# Side-chain swaps in a nanobody against HigA

How can a binder cover an oily patch while satisfying the polar groups around it? This largely helical site mixes aromatic and aliphatic side chains with charged and amide groups, which need hydrogen-bond partners if they lose their water. It belongs to an addiction module antidote protein of the HigA family.

Target sequence: MLPKFRIATHPGAILQAEFLKPMGITQAKLARSLQISLNRVNEMIRGKRGITPESALLLAAYFGNSPEFWMNLQAAHDLSQAREGMRKRPGGAVVRMKGRAGRAHGAD

Starting nanobody (VHH): EVQLVESGGGLVQAGGSLRLSCAASGFTVSSYIMDWYRQAPGKQRVVVASIFLGGFIYYSNSVKGRFTISRDNAKNTVYLQMNSLKPEDTAVYYCAATGYDPEIGRAKKYWGQGTQVTVSS

Structure prediction before any mutation:
């Protein structure tokens, strides 16, 4: 059973599970096709390396999708990690804005 | 020949719903990555929702919680259920399919011709 959305799926896990594995593309084949090192591909797949804008452009060109797809997945993953880390800080992760919570005497 | 034919577009009031269909031929929708894209006037085509071979589903932030992608393998058709529509959702919606082509050694993407969705305020 997959956990609920505490940490969004790393885009490297999507690359492996939804692209490489079902299409029968090895990490070595991808590395050769993108002209990057096998280690760089492996680190992305294992979640040790993020998808950079350069990697997003290479993946998008190879798979025929958009670089924004990869960057949005990376951003969602990064924000989910940051939110989890912020929950342990004094004062929590709540961003205070002038409004209901910030009104001095509850005139509203 | 690979073909994708979108349908279900039209004019709808803000807050309303539409269901888009993408009928596929020449391949099995369960064997391809299936996407919905949209292109608003003067803007680039962007992905809205995707359903993948392993069952992962992706939504862009602008539609998450309002749109649902699904597929019906028996009808070889992919759907986009669009609820709580906003004027900002006005666009041409395109179905796309991506599969591995062993002859060229990489993925190949196919596009439908698109269906217009117009959301009036």
């Amino acid at each position: 059973m997959l956990p609920k959305f505490r940490i969004a799926t790393h885009p490297g896990a999507i690359l492996q599970a939804e692209f490489l594995k079902p299409m029968g593309i090895t990490q070595a084949k991808l590395a050769r096709s993108l002209q990057i090192s096998l280690n760089r591909v492996n680190e992305m797949i294992r979640g040790k390396r993020g998808i950079t804008p350069e990697s997003a452009l290479l993946l998008a060109a190879y798979f025929g999708n958009s670089p924004e797809f990869w960057m949005n997945l990376q951003a969602a993953h990064d924000l989910s990690q940051a939110r989890e880390g912020m929950r342990k800080r004094p004062g929590g992760a709540v961003v205070r804005m002038k409004g209901r919570a910030g009104r001095a005497h509850g005139a509203d | 020949e690979v073909q994708l034919v979108e349908s279900g577009g039209g004019l709808v009031q803000a807050g309303g719903s539409l269901r888009l269909s993408c009928a596929a031929s020449g391949f099995t929708v369960s064997s391809y990555i299936m996407d919905w894209y949209r292109q608003a006037p003067g803007k680039q085509r962007v992905v809205v929702a995707s359903i993948f071979l392993g069952g992962f589903i992706y939504y862009s932030n602008s539609v998450k919680g309002r749109f649902t992608i699904s597929r019906d393998n028996a009808k070889n058709t992919v759907y986009l259920q669009m609820n709580s529509l906003k004027p900002e959702d006005t666009a041409v919606y395109y179905c796309a399919a991506t599969g591995y082509d062993p002859e060229i050694g990489r993925a190949k993407k196919y596009w439908g011709q698109g269906t217009q969705v117009t959301v009036s305020s």

All structures and outcomes here come from computation, not from measurement. Numbering runs sequentially along each chain rather than by an antibody scheme. Every swap is in the binder, whose recognition loops are CDR1, CDR2 and CDR3. Each round is compared with the best design so far, and only improvements carry forward.

## Round 1: Y100→V

What happens when valine replaces this CDR3 tyrosine?

Prediction: The swap is expected to destabilize the complex. Y100 lies against target M23 and I25, whereas the valine variant cannot be placed reliably, leaving the cause unclear.

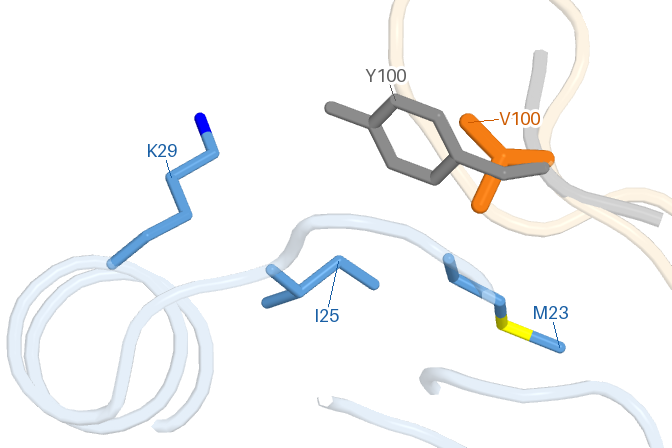
Y100→V beside target M23, I25 and K29, with the old side chain gray, the new one orange and target residues blue. Only one of the repeated predictions is pictured each time, with dashes for its possible hydrogen bonds; the discussion ignores those that don't recur across predictions.

## Round 2: Y100→S

How does serine fare there?

Prediction: It is tolerated, with no clear change, so Y100 stays. Serine keeps the contact with target M23 and loses I25. Losing the ring therefore seems insufficient to explain valine's result.

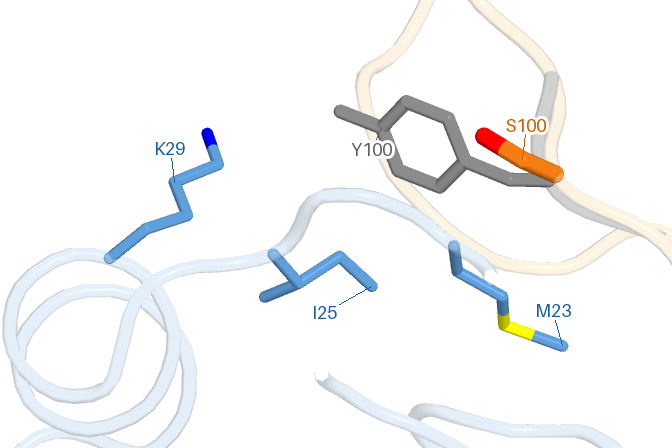
Y100→S beside target M23, I25 and K29.

## Round 3: L53→R and Y58→V

What if CDR2 gains a charge and loses a ring?

Prediction: Together the swaps are very damaging. L53 touches target P22 and hydrogen-bonds through its backbone to E18, while binder Y58 meets target F69 and hydrogen-bonds to N72. The variant has no dependable placement, and neither swap can be blamed alone.

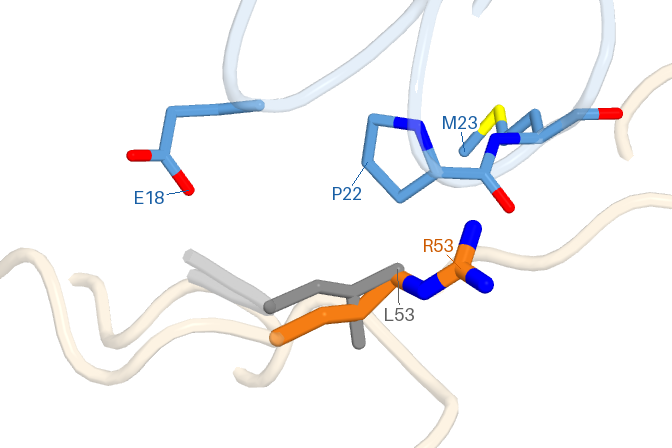
L53→R overlaid on the earlier pose, near target E18, P22 and M23.

## Round 4: G54→W

How does tryptophan compare with this CDR2 glycine?

Prediction: Strong destabilization is expected. The G54 backbone hydrogen-bonds to target E18, but with tryptophan no convincing arrangement emerges. The rigid double ring may be too bulky here.

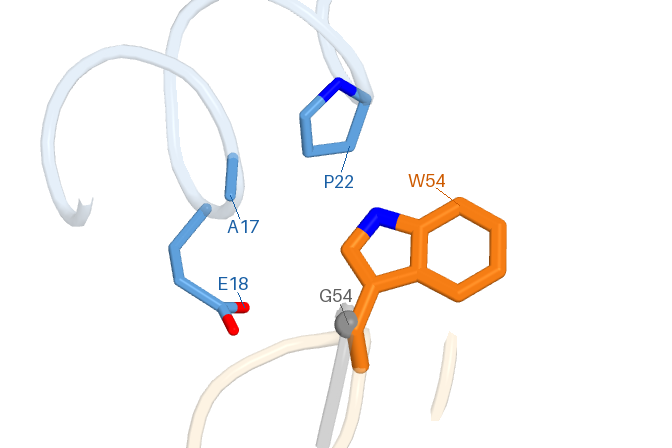
G54→W beside target A17, E18 and P22.

## Round 5: F56→Y and R106→N

What follows from adding a CDR2 hydroxyl and removing a CDR3 charge?

Prediction: The pair is highly damaging. Beforehand, F56 rests against target I14, E18 and L73, and binder R106 against target Y62. Afterward the binder's position is uncertain, and the two effects cannot be separated.

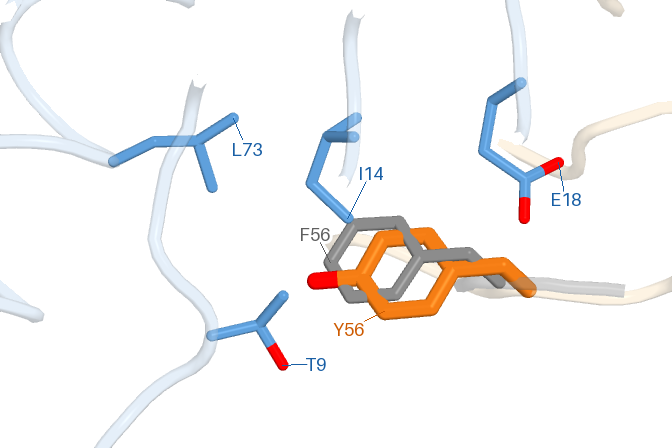
F56→Y overlaid on the earlier pose, near target T9, I14, E18 and L73.

## Round 6: F52→M

What does trading this CDR2 ring for a flexible chain do?

Prediction: Modelled stability hardly changes, and F52 stays. Both side chains contact target E18, F19 and F69, suggesting that nonpolar bulk matters more here than aromaticity.

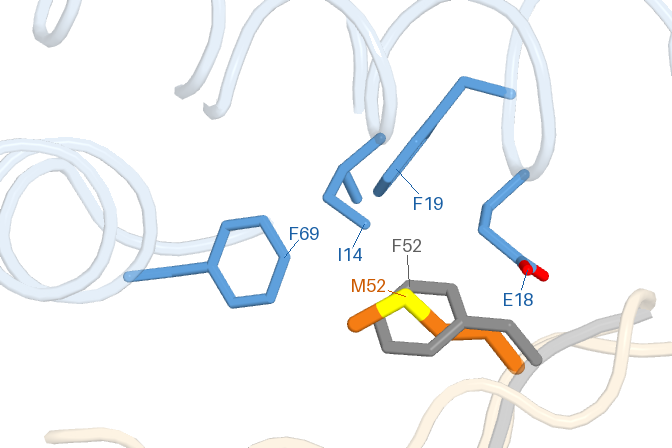
F52→M among target I14, E18, F19 and F69.

## Round 7: G54→M

And methionine at position 54?

Prediction: This swap is predicted to stabilize the complex and carries forward. M54 keeps the backbone hydrogen bond to target E18 and adds packing against it, while binder F56 gains its own backbone bond to that glutamate. A flexible chain may settle where tryptophan cannot.

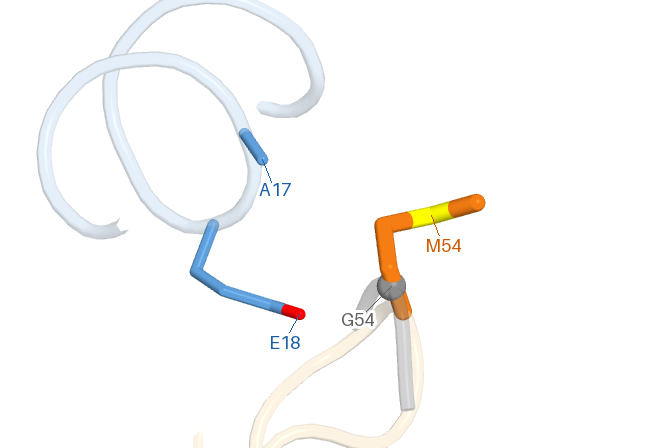
G54→M beside target A17 and E18.

## Round 8: G99→N

What comes of giving this CDR3 glycine an amide side chain?

Prediction: The change is advantageous, and N99 joins the best design so far. Glycine has no consistent target contact, and asparagine only grazes target M23. That explains little, although an effect on loop shape is possible.

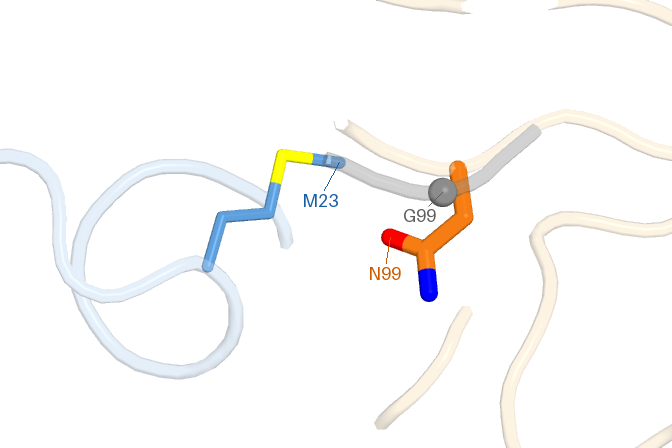
G99→N near target M23.

## Round 9: Y58→F

Does the hydroxyl of this CDR2 tyrosine matter?

Prediction: Removing it is damaging. Y58 now touches target F69 and L73 and hydrogen-bonds to N72, but phenylalanine retains only F69. The lost bond probably contributes, and a renewed contact between binder I33, in CDR1, and target M23 does not compensate.

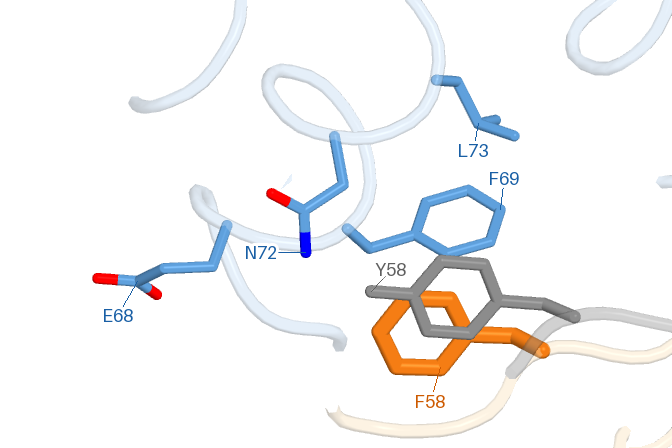
Y58→F beside target E68, F69, N72 and L73.

## Round 10: Y58→V

What about valine here, on its own?

Prediction: The swap is predicted to destabilize the complex. Valine just brushes target F69 and loses L73 and N72, though binder I33 again reaches target M23. It appears too short, and its side chain cannot hydrogen-bond.

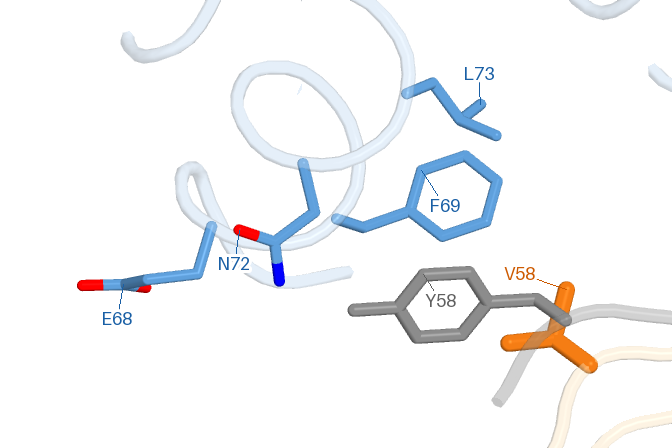
Y58→V beside target E68, F69, N72 and L73.

## Round 11: L53→H

How does histidine compare with this CDR2 leucine?

Prediction: It is tolerated without benefit, so L53 remains. The backbone bond to target E18 and the contact with P22 both survive, which may explain the tie. Binder I33 also picks up target M23.

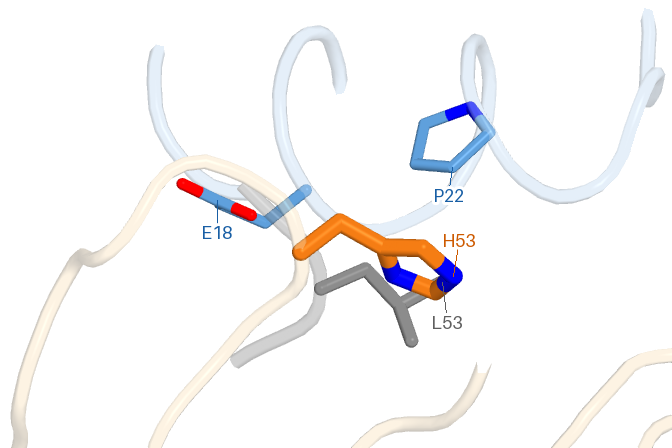
L53→H beside target E18 and P22.

## Round 12: F56→H and N99→L

What if CDR2 becomes more polar and CDR3 less so?

Prediction: Severe destabilization is expected, with no trustworthy placement. F56 packs against target I14, E18 and L73, whereas binder N99 merely skims target M23. A polar ring may suit the oily patch poorly, but either swap could be responsible.

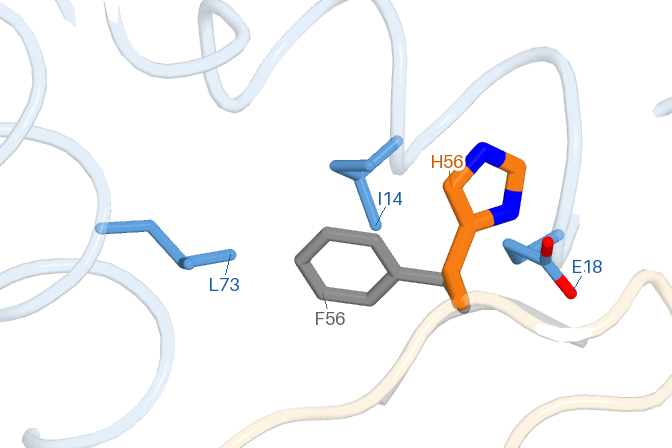
F56→H overlaid on the earlier pose, near target I14, E18 and L73.

## Round 13: Y58→T

How does a hydroxyl on a shorter side chain fare?

Prediction: Threonine is damaging. It makes no lasting contact, giving up target F69, L73 and N72. Together with phenylalanine and valine, it suggests that this position needs both tyrosine's reach and its hydroxyl.

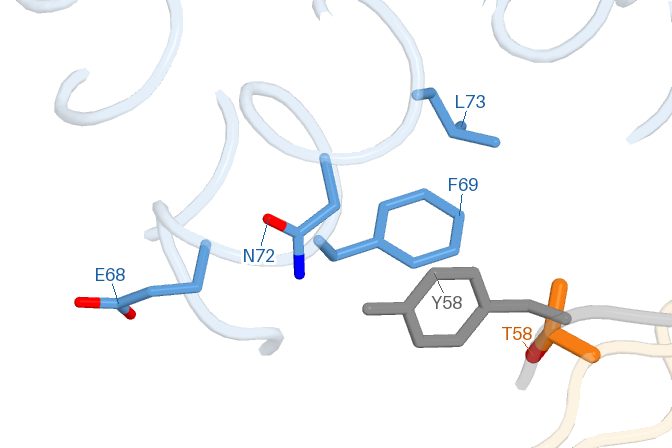
Y58→T near target E68, F69, N72 and L73.

## Round 14: Y100→S

What does serine do now that the binder carries M54 and N99?

Prediction: This time it is expected to destabilize the complex. Y100 now contacts target M23, I25 and Y62 and hydrogen-bonds to K29, while serine keeps only M23. The same swap probably costs more because tyrosine does more in this design.

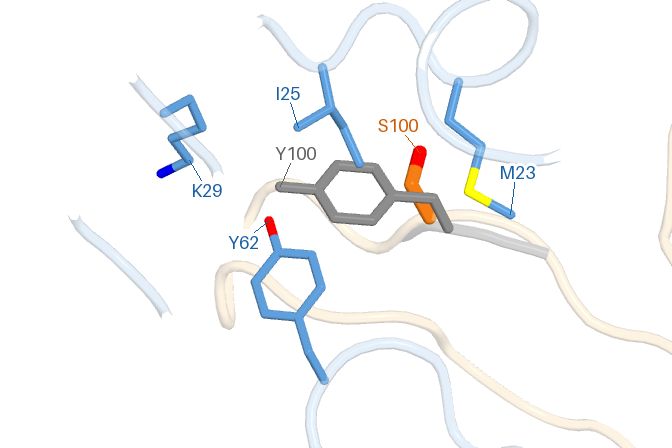
Y100→S beside target M23, I25, K29 and Y62.

## Round 15: T98→F

What happens when this CDR3 threonine becomes aromatic?

Prediction: The effect is damaging. Threonine scarcely reaches target F63, while phenylalanine presses against target F19 and M23. These contacts do not explain the loss, though the ring might disturb the loop.

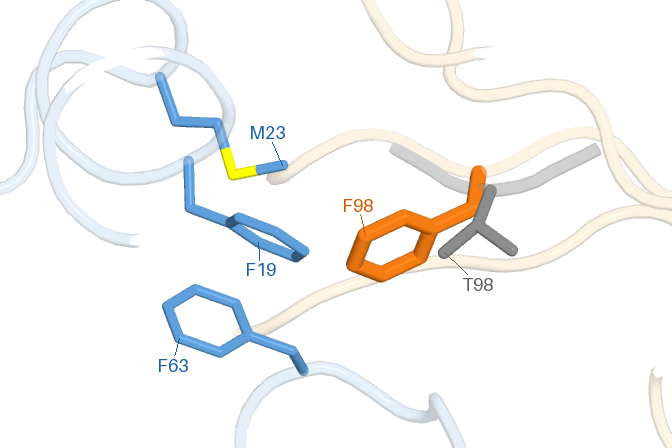
T98→F among target F19, M23 and F63.

## Round 16: M54→G

What if position 54 returns to glycine?

Prediction: The reversal is tolerated, and M54 stays. Packing against target E18 disappears, but the backbone bond persists. Binder G55 adds a backbone bond to that glutamate and binder I33 meets target M23, perhaps offsetting the loss. Methionine's advantage seems to depend on context.

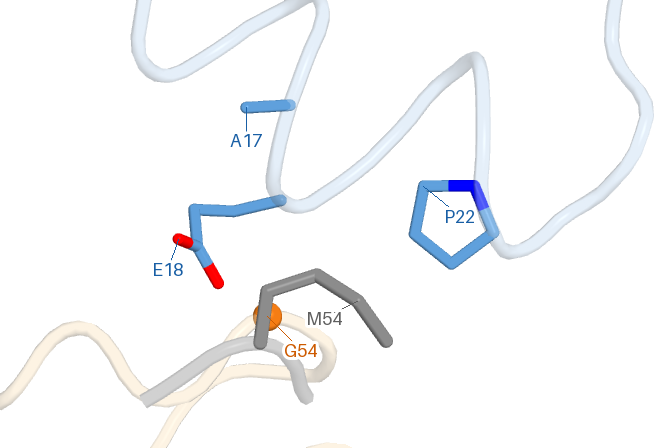
M54→G beside target A17, E18 and P22.

## Round 17: L53→P and A107→I

How do proline in CDR2 and isoleucine in CDR3 fare together?

Prediction: They are predicted to stabilize the complex greatly, and both carry forward. A107 touches target F63 and shares a backbone-to-backbone hydrogen bond with Y62. Isoleucine gives up that bond but spreads over target M23, Y62 and F63, a surface suited to a larger hydrocarbon.

Proline, lacking a backbone NH, loses the bond to target E18 but still meets P22, and it may stiffen the loop. Elsewhere, binder G55 gains a backbone bond to target E18, and binder I33 and Y100 gain packing against target M23 and K29, respectively. Neither swap can take sole credit.

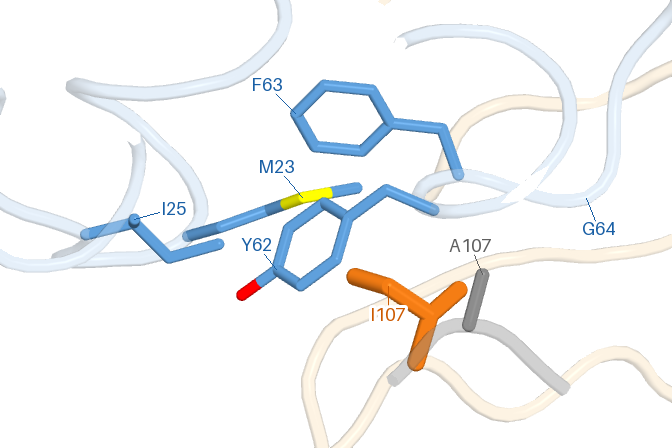
A107→I among target M23, I25, Y62, F63 and G64.

## Round 18: F56→Y

What does a hydroxyl at position 56 do by itself?

Prediction: It is damaging, so F56 stays. Both rings contact target I14, E18, F69 and L73, and the backbone bond to E18 remains, so the contacts offer no explanation. Placing a hydroxyl in oily surroundings may be the cost.

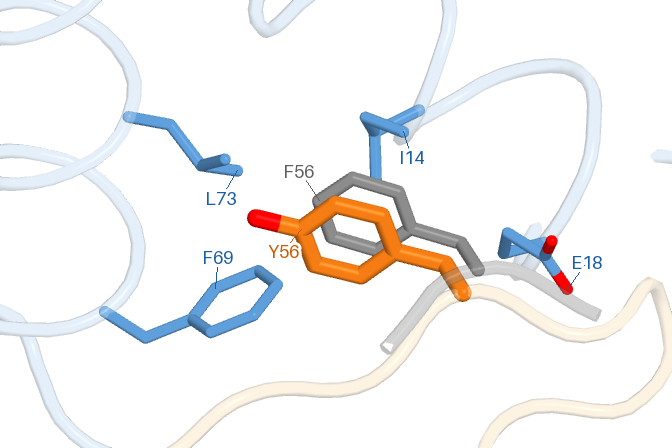
F56→Y among target I14, E18, F69 and L73.

## Round 19: P53→G and F56→L

What follows when glycine and leucine replace these CDR2 rings?

Prediction: The pair is expected to destabilize the complex sharply. P53 rests on target P22, and binder F56 covers target I14, E18, F69 and L73, but the variant finds no reliable arrangement. A looser loop, a poorer fit to that patch, or both could be responsible.

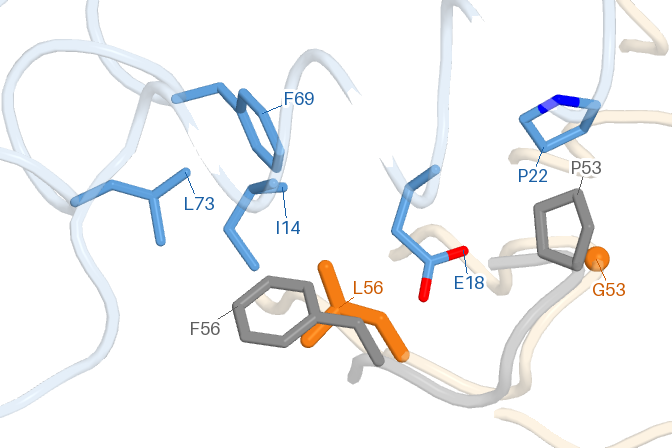
P53→G and F56→L near target I14, E18, P22, F69 and L73.

## The resulting design

The best design overall comes from round 17 and carries L53→P, G54→M, G99→N and A107→I. It is predicted to form a far more stable complex than the starting nanobody, with a confidently modelled interface.

Final sequence: EVQLVESGGGLVQAGGSLRLSCAASGFTVSSYIMDWYRQAPGKQRVVVASIFPMGFIYYSNSVKGRFTISRDNAKNTVYLQMNSLKPEDTAVYYCAATNYDPEIGRIKKYWGQGTQVTVSS

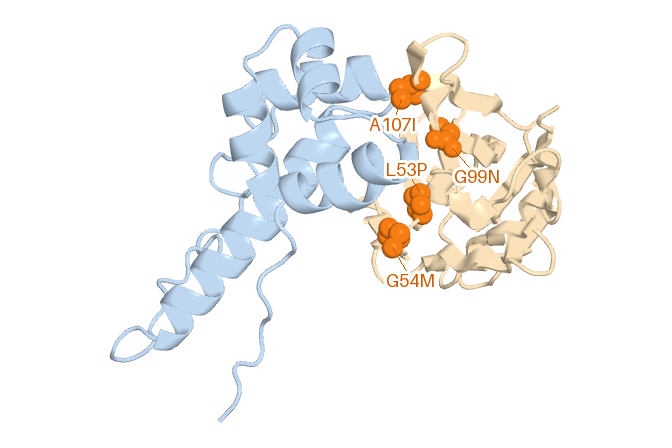
The whole final complex, with the target pale blue, the binder pale orange and side chains that differ from the start as orange spheres.

## What this target wants from a binder

In CDR2, the predictions favor nonpolar side chains on a backbone that hydrogen-bonds to target E18 through binder positions 54 to 56. Phenylalanine is preferred at 56, over target I14, F69 and L73, and tyrosine at 58, where it reaches both target F69 and N72. Position 52 accepts phenylalanine or methionine, and 54 accepts methionine or, depending on context, glycine.

Around target M23, they favor hydrophobic cover from binder I33, Y100 and I107, with I107 supported only in combination with P53. Binder K109 adds a hydrogen bond to the backbone of target G64.

They disfavor large rings at binder positions 54 and 98, a hydroxyl at 56, a shorter or hydroxyl-free side chain at 58, and shrinking Y100 once it is fully engaged. Added contact alone does not ensure a predicted gain, and a swap tolerated in one design can be damaging in another.